The target was a type II toxin-antitoxin system RelE/ParE family toxin from Desulfuromonadia.

Target sequence: MASKYKNIRQTPTFIAAFSELRTHLREKSPVAYLALPSAMTTILDVIEKHPRAWPVKRKMLGGNQHEFHLAIVDLAYRRIHVRYYVDEDGICYLLTAWIDGQDEPNYIIQNH

Starting nanobody, numbered sequentially along the chain: DVQLVESGGGLVQPGGSLRLSCAASGRISDIYAMGWFRQAPGKEREFIGAILLSGGITYYALSEKGRFTISRDNSKNTLYLQMNSLRPEDTAVYYCAAEDIGSWSVENFFPYWGQGTLVTVSS

Modelled complex:
């Protein structure tokens, strides 16, 4: 089946962080693990339709202002956080993800 | 690689019950969870819920209101969906799906899908 998210891209740091998150939940919070499809559908549907709806954090990098959004939704009895960036063409790059009780993982912004 | 075949769909009256089955075969040793989805004509696919193949822990999307129960039979590699108190809005193609620990995307946690079984709830 074709992806329904035309304007969303995954970055290497997101893929790595999300894979670690899946492994952690599989071991420590199986109900939250099974809830991931619902939580991620909620996040991605909103990002695709309204990319700038989630709260924004502005940061100066290399002399340019960049806008980083933070999506947060319930994940069973926890919350999942997804940091993403919206470029000037409206393409959304997923940068990293984590759950309550973890620090935000590092991420790298790719030029595209 | 992994084959999933749904069965048990059909025509049922409102208020009735139906049990769907999903037979899994092939390379199933790497499957951690299986789930049920449904798609009404012209609508987006809806997640019903999932079950762990080890330990049997389940998760249900909130729209079911307790009418649906997911279970499995490890000896037969078979997943079930028991649907009670059926309503016309439950009319859809029902899909069984399976995850693979090493093969997933954030857009589709379940890379393996059956072809679906039609459930029609009508007088």

Every structure and outcome I describe was predicted by a model, not measured in an experiment.

The first trial made the edits W104Y and F109I in the binder's CDR3. W104 had rested against target F18, S19 and R22, and F109 against target F18, L36, P37 and M40. Carrying these edits, the modelled complex appeared less stable than the parent, by which I mean the best design at the time. Y104 only grazed the target, and I109 kept just L36 and P37, so the smaller side chains probably covered this largely hydrophobic patch less well.

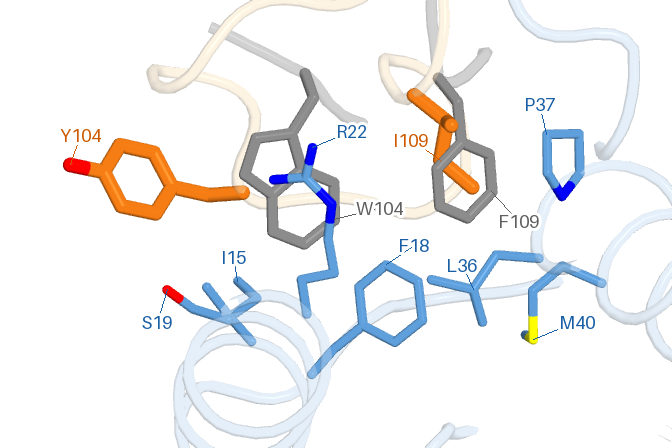
W104Y and F109I near target F18, R22, L36 and P37, with old side chains gray, new ones orange and target residues blue. Only one of the repeated predictions is pictured each time, with dashes for its possible hydrogen bonds; the text goes by what most predictions agree on, which may be fewer bonds.

Trial 2 combined Y59G in CDR2 with I101A in CDR3. Y59 had lain against target L34 and A35, while I101 brushed target R22 and R26. The variant was expected to bind far more weakly than the parent. No reliable pose emerged. Losing the tyrosine ring was a plausible cause, though neither edit was tested alone.

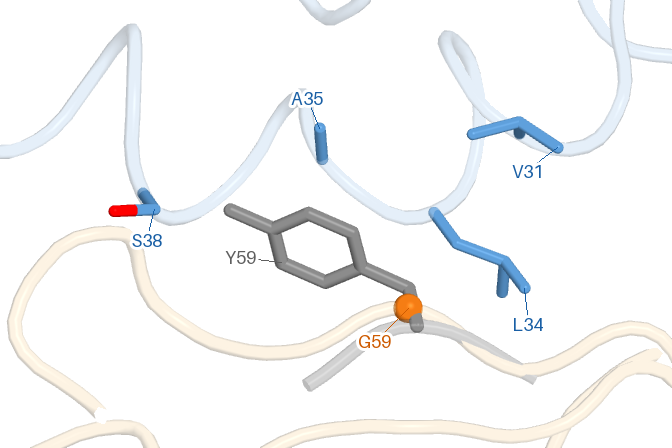
Y59G beside target V31, L34, A35 and S38.

Trial 3 made W104D and E107V in CDR3. W104 had contacted target F18, S19 and R22, and E107 had hydrogen-bonded to target S3 and leaned on Y5. Here, predicted binding worsened. D104 formed a salt bridge with target R22, the backbone of binder S103 gained a hydrogen bond to that arginine, and V107 kept target Y5. The new polar contacts apparently did not repay the lost aromatic surface and S3 bond.

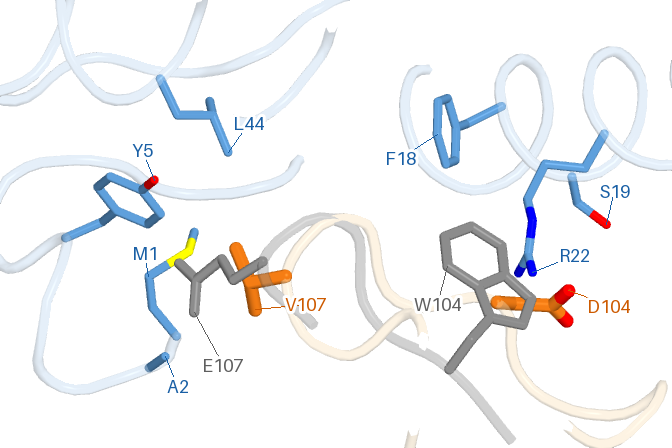
W104D and E107V with target Y5, F18, S19 and R22.

Trial 4 paired E107G with F109L, replacing the glutamate at target S3 and Y5 and the ring at target F18, L36, P37 and M40. I'd call this pair a heavy loser for predicted binding. The model could not place the binder with confidence, perhaps because nearby polar and hydrophobic contacts had been weakened together.

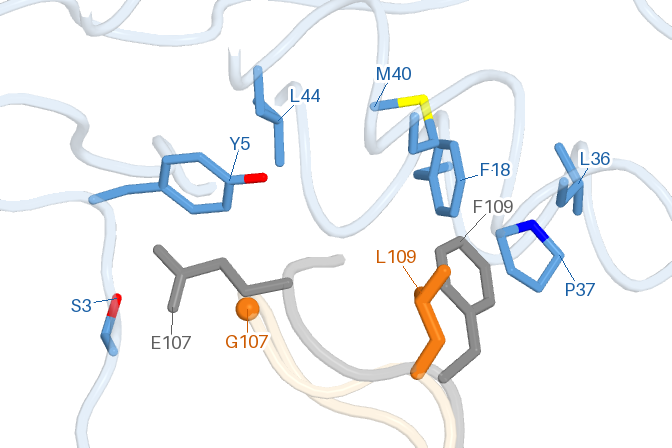
E107G and F109L laid onto the parent's pose, near target S3, Y5, F18 and M40.

Trial 5 changed the same residues, with the same original partners, through E107V and F109L. Carrying these, the modelled complex appeared far less stable than the parent, and its pose was again uncertain. Valine did not rescue the combination, so glycine's flexibility seemed an insufficient explanation for the previous trial.

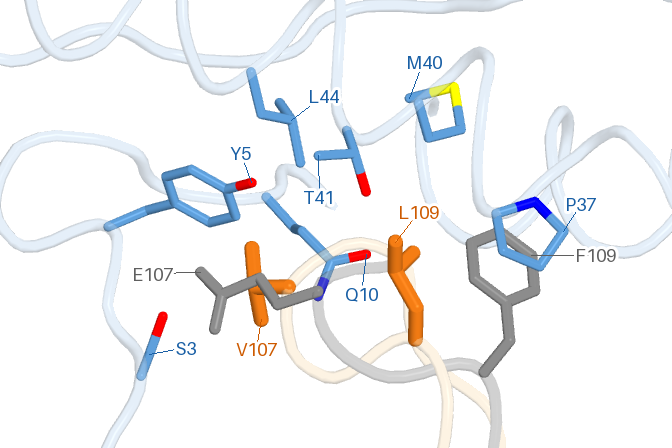
E107V and F109L near target S3, Y5, P37 and M40.

Trial 6 made I57S in CDR2 and S103T in CDR3. I57 had sat against target P30, and S103 had no consistent partner. The variant was predicted to bind more strongly, and it became the parent. S57 skimmed target P30 and L34, T103 still had no regular contact, and binder L52 picked up target Y33. A smaller residue at 57 may have let CDR2 settle better, but I could not separate the two edits.

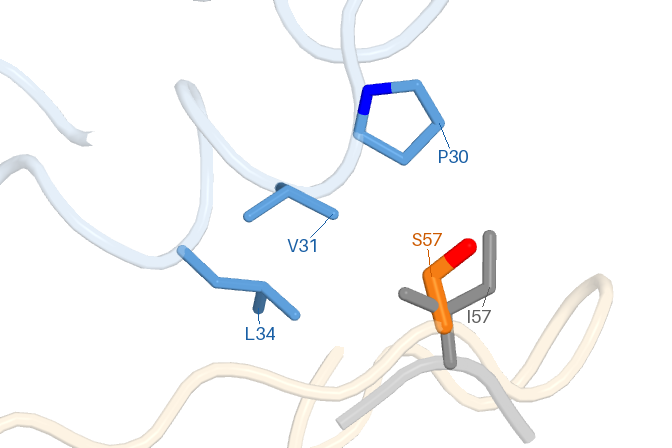
I57S beside target P30, V31 and L34.

Trial 7 introduced A33V in CDR1 and A50R in CDR2, where both alanines had lightly touched target L34. The computed consequence was much worse binding than the parent's. With no dependable pose, I could only infer that the space around L34 did not tolerate the added bulk, the charge, or both.

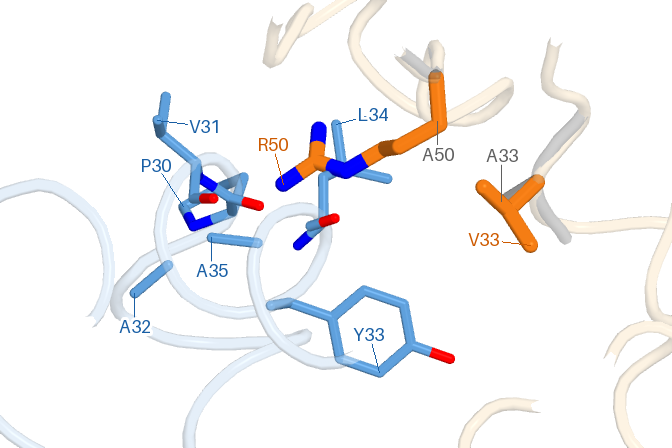
A33V and A50R laid onto the parent's pose, beside target P30 through A35.

Trial 8 made E99F and W104Q in CDR3. E99 had formed a salt bridge with target R22 and a hydrogen bond with target Y33, and W104 had covered target F18, S19 and R22. On the prediction, I'd call this a loser by a wide margin. No convincing complex emerged. Phenylalanine could make neither polar bond, and glutamine lacked the broad ring, so either might have contributed.

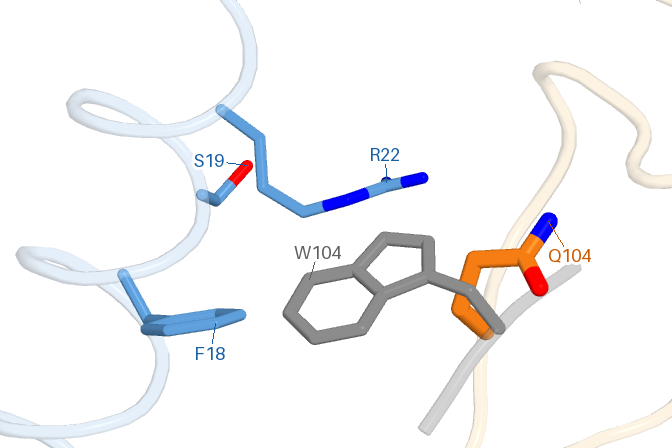
W104Q laid onto the parent's pose, near target F18, S19 and R22.

Trial 9 combined L52T in CDR2 with P111G in CDR3. L52 had pressed against target Y33 and L34, while P111 made no lasting contact. With these edits, the modelled complex appeared more stable than the parent, and both were carried forward. T52 kept target L34, binder Y59 gained target A76, and binder W104 lost target S19. Those shifts did not clearly explain the gain, though replacing proline may have let CDR3 relax.

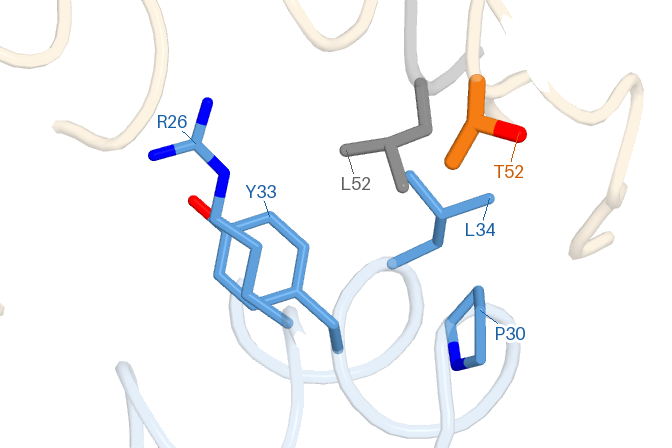
L52T near target R26, P30, Y33 and L34.

Trial 10 made Y32L in CDR1 and E99R in CDR3. Y32 had hydrogen-bonded to the backbone of target R26 and lain against R26 and Y33, while E99 engaged target R22 and Y33. Far weaker binding than the parent's was expected for this variant. Its pose was unresolved, but putting an arginine opposite target R22 plausibly turned attraction into repulsion.

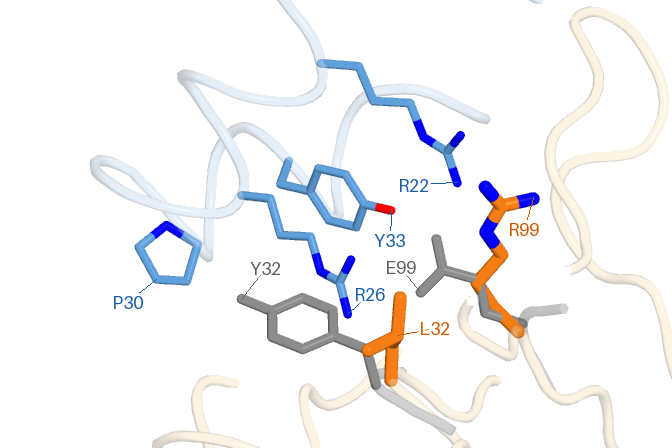
Y32L and E99R laid onto the parent's pose, near target R22, R26 and Y33.

Trial 11 brought in W104T and F109E. W104 had touched target F18 and R22, and F109 target F18, L36, P37 and M40. Predicted binding worsened sharply. The binder found no trustworthy position, probably because both rings were gone and a charge now faced a hydrophobic patch.

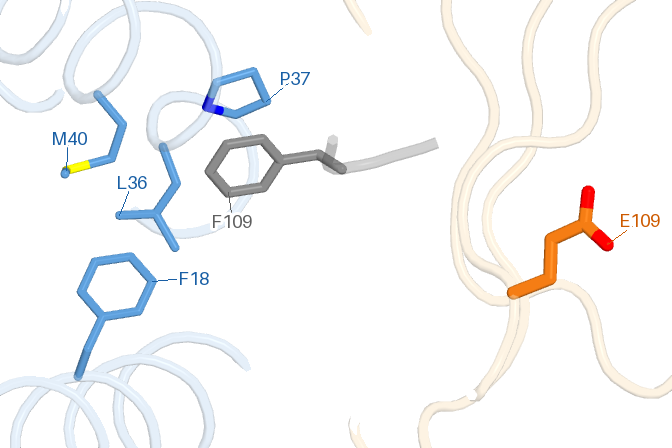
F109E laid onto the parent's pose, among target F18, L36, P37 and M40.

Trial 12 made E99S and N108V in CDR3. E99 had bonded to target R22 and Y33, whereas N108 had no regular partner. I'd call this a severe loser in predicted binding. There was no reliable pose to inspect. Serine was presumably too short to replace the glutamate, although N108V might also have disturbed the loop.

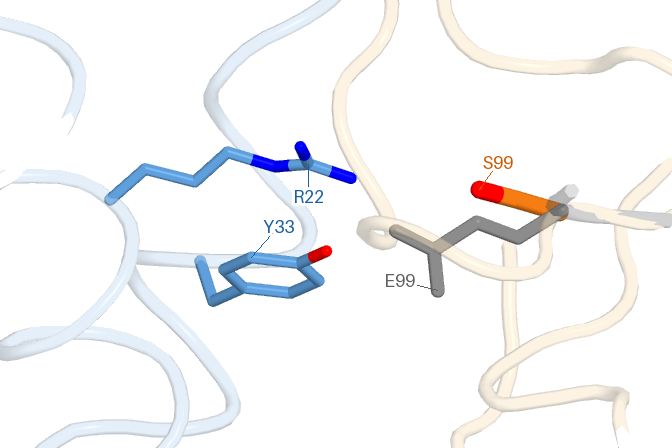
E99S laid onto the parent's pose, beside target R22 and Y33.

Trial 13 made S105D and F109M in CDR3. S105 had no persistent contact, and F109 lay on target F18, L36, P37 and M40. Carrying this pair, the modelled complex appeared more stable, and the variant became the parent.

D105 hydrogen-bonded to the backbone of target M1. M109 settled against target Y33, L34 and P37, while binder W104 spread onto target Y33, L36 and P37. In exchange, binder E44 lost its salt bridge to target K4, and binder F47 and Y59 lost target P37 and V31, respectively. The flexible methionine may have made room for the tryptophan while the aspartate tethered the loop, but neither edit could claim the credit alone.

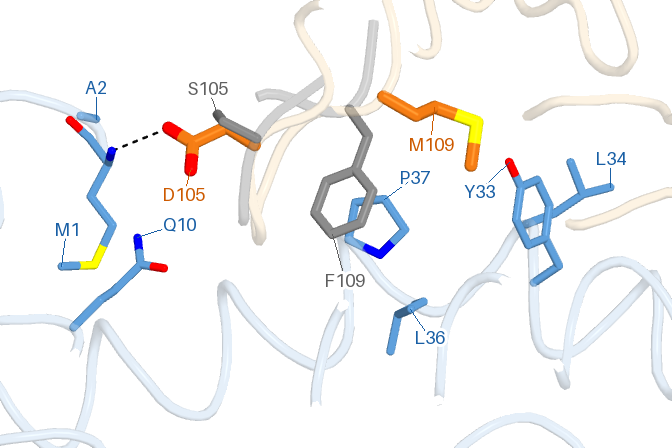
S105D and F109M with target M1, Y33, L34 and P37.

Trial 14 paired I51V in CDR2 with E107D in CDR3. I51 had grazed target L34. In this parent, E107 lay against target M1 and Y5 and hydrogen-bonded to the backbone of A2. Predicted binding held about level, and the parent stayed. V51 still grazed L34, while D107 made only light contacts, including target M1, Y5 and M40. The glutamate's exact contacts thus seemed dispensable, at least with the charge retained.

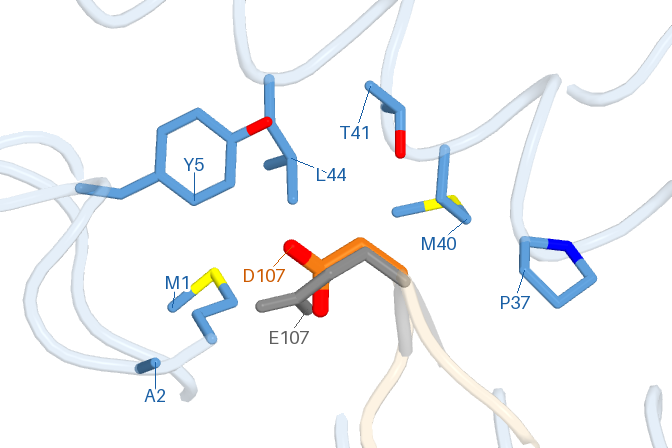
E107D near target M1, A2, Y5 and M40.

Trial 15 made W104T and E107L. W104 had covered target F18, R22, Y33, L36 and P37, with a hydrogen bond to Y33, and E107 had engaged target M1, A2 and Y5. The variant was expected to bind more weakly than the parent. T104 met target I15, and L107 met target Y5 and L44. Binder E44 and E99 gained salt bridges to target K4 and R26, and binder F47 regained target P37, but binder D105 and V106 let go of target M1. The gains apparently could not replace the tryptophan's coverage and the hold on the target's N-terminus.

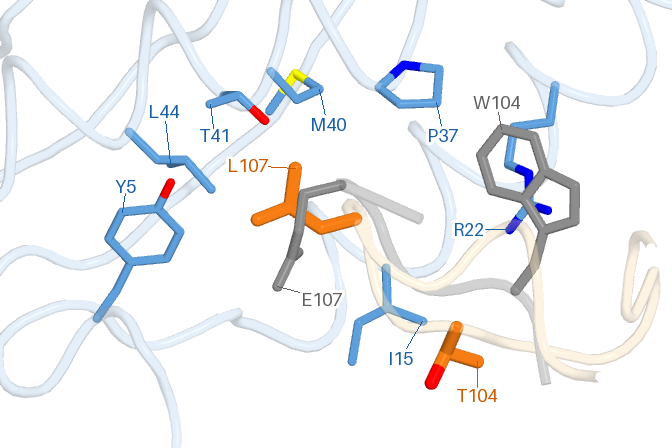
W104T and E107L near target Y5, I15, R22 and L44.

Trial 16 combined Y32E with I101V. Y32 had contacted target R26 and Y33 and bonded to the R26 backbone, while I101 brushed target Y33. I'd call the pair neutral for predicted binding, and it was not kept. E32 stayed against target R26, and V101 grazed it. The backbone of binder D30 gained a hydrogen bond to R26, and binder T52 and S57 closed on target P30, possibly offsetting the lost tyrosine contacts.

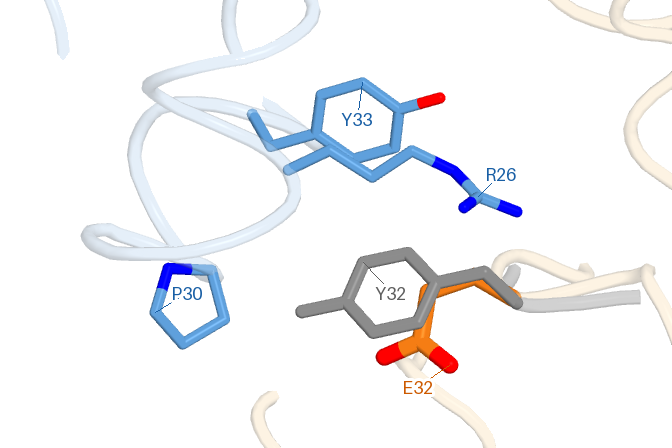
Y32E beside target R26, P30 and Y33.

Trial 17 made Y32Q and A33S in CDR1, where Y32 had engaged target R26 and Y33, and A33 just reached target L34. With these edits, the modelled complex appeared far less stable than the parent. Q32 touched R26 without the backbone bond, and S33 skimmed target Y33 and L34. Farther away, binder V106 and E107 gained target Q10 and S3, but CDR3 lost its hydrogen bonds to target M1 and A2. Since the previous trial tolerated losing Y32, I suspected the polar serine beside L34, though it was not tested alone.

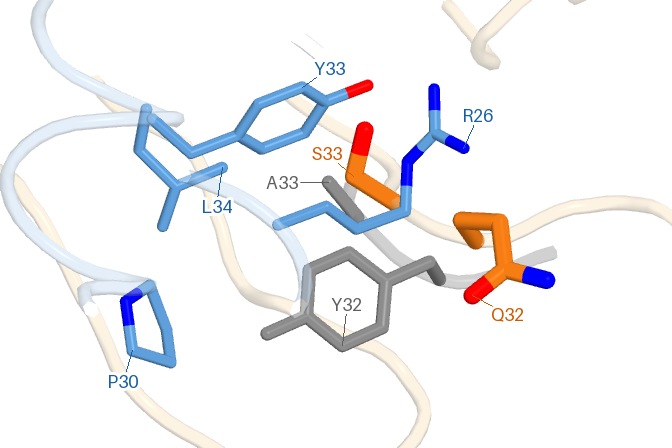
Y32Q and A33S near target R26, P30, Y33 and L34.

Trial 18 made D30E and A33F in CDR1, at residues that had lightly touched target R26 and L34, respectively. Computed binding fell far below the parent's. No credible pose was found, and crowding by the large ring seemed the likelier cause.

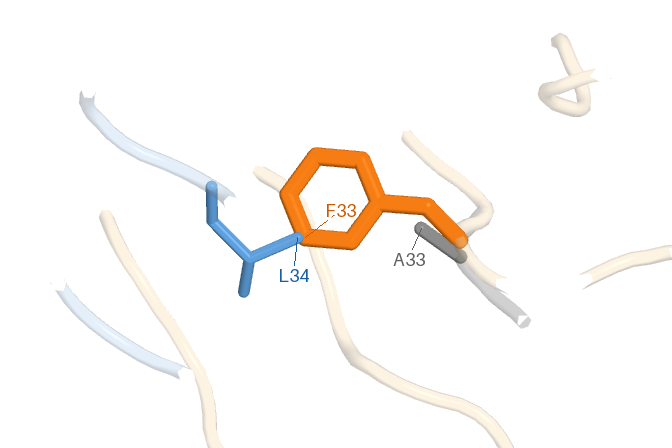
A33F laid onto the parent's pose, beside target L34.

Trial 19 made I51V and T58V in CDR2. Both old residues had brushed target L34, and T58 also target V31. The variant was predicted to bind more weakly than the parent. The valines kept those light contacts. Elsewhere, binder E44, Y59 and V106 gained target K4, V31 and Q10, respectively, while binder W104 lost target P37 and binder D105 and V106 lost target M1. The local contacts did not explain the result, although the whole binder may have shifted.

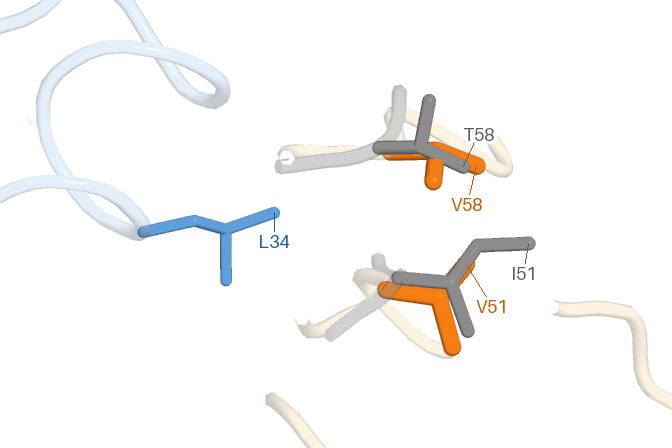
I51V and T58V beside target L34.

The best design overall was therefore the one from trial 13, carrying L52T, I57S, S103T, S105D, F109M and P111G. It was predicted to bind far better than the start, with a confidently modelled interface.

Final sequence: DVQLVESGGGLVQPGGSLRLSCAASGRISDIYAMGWFRQAPGKEREFIGAITLSGGSTYYALSEKGRFTISRDNSKNTLYLQMNSLRPEDTAVYYCAAEDIGTWDVENMFGYWGQGTLVTVSS

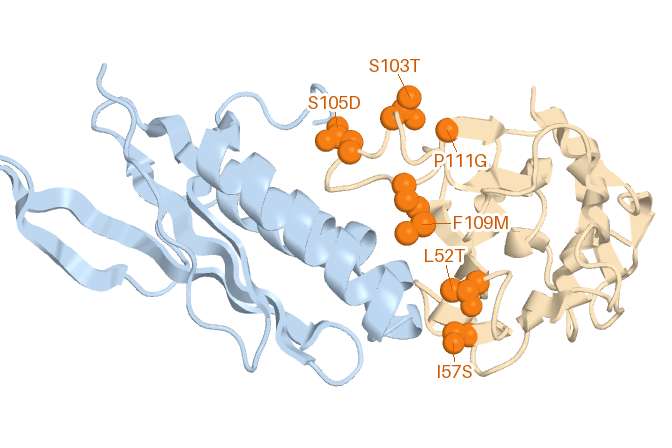
The final complex, with the target pale blue, the binder pale orange and side chains that differ from the start as orange spheres.

So what did this target want? The predictions favored a CDR3 that covered its hydrophobic helical surface, with a tryptophan at 104 over target F18, Y33, L36 and P37, and a flexible methionine at 109 against target Y33, L34 and P37. Binder V106, never edited, covered target F14, F18 and M40. Acidic side chains suited the edges, with binder E99 bonding to target Y33, and binder D105 and either glutamate or aspartate at 107 facing the target's N-terminus.

Around target L34, the predictions favored compact binder residues, A33, A50, T52 and S57, alongside the ring of Y59. Binder position 32, facing target R26, accepted tyrosine or glutamate.

They disfavored designs that shrank W104, replaced E99, enlarged A33 or A50, stripped Y59, removed the acid at 107, or put a branched aliphatic or charged side chain at 109. Because every trial changed two residues, each of these preferences remained an inference from paired edits.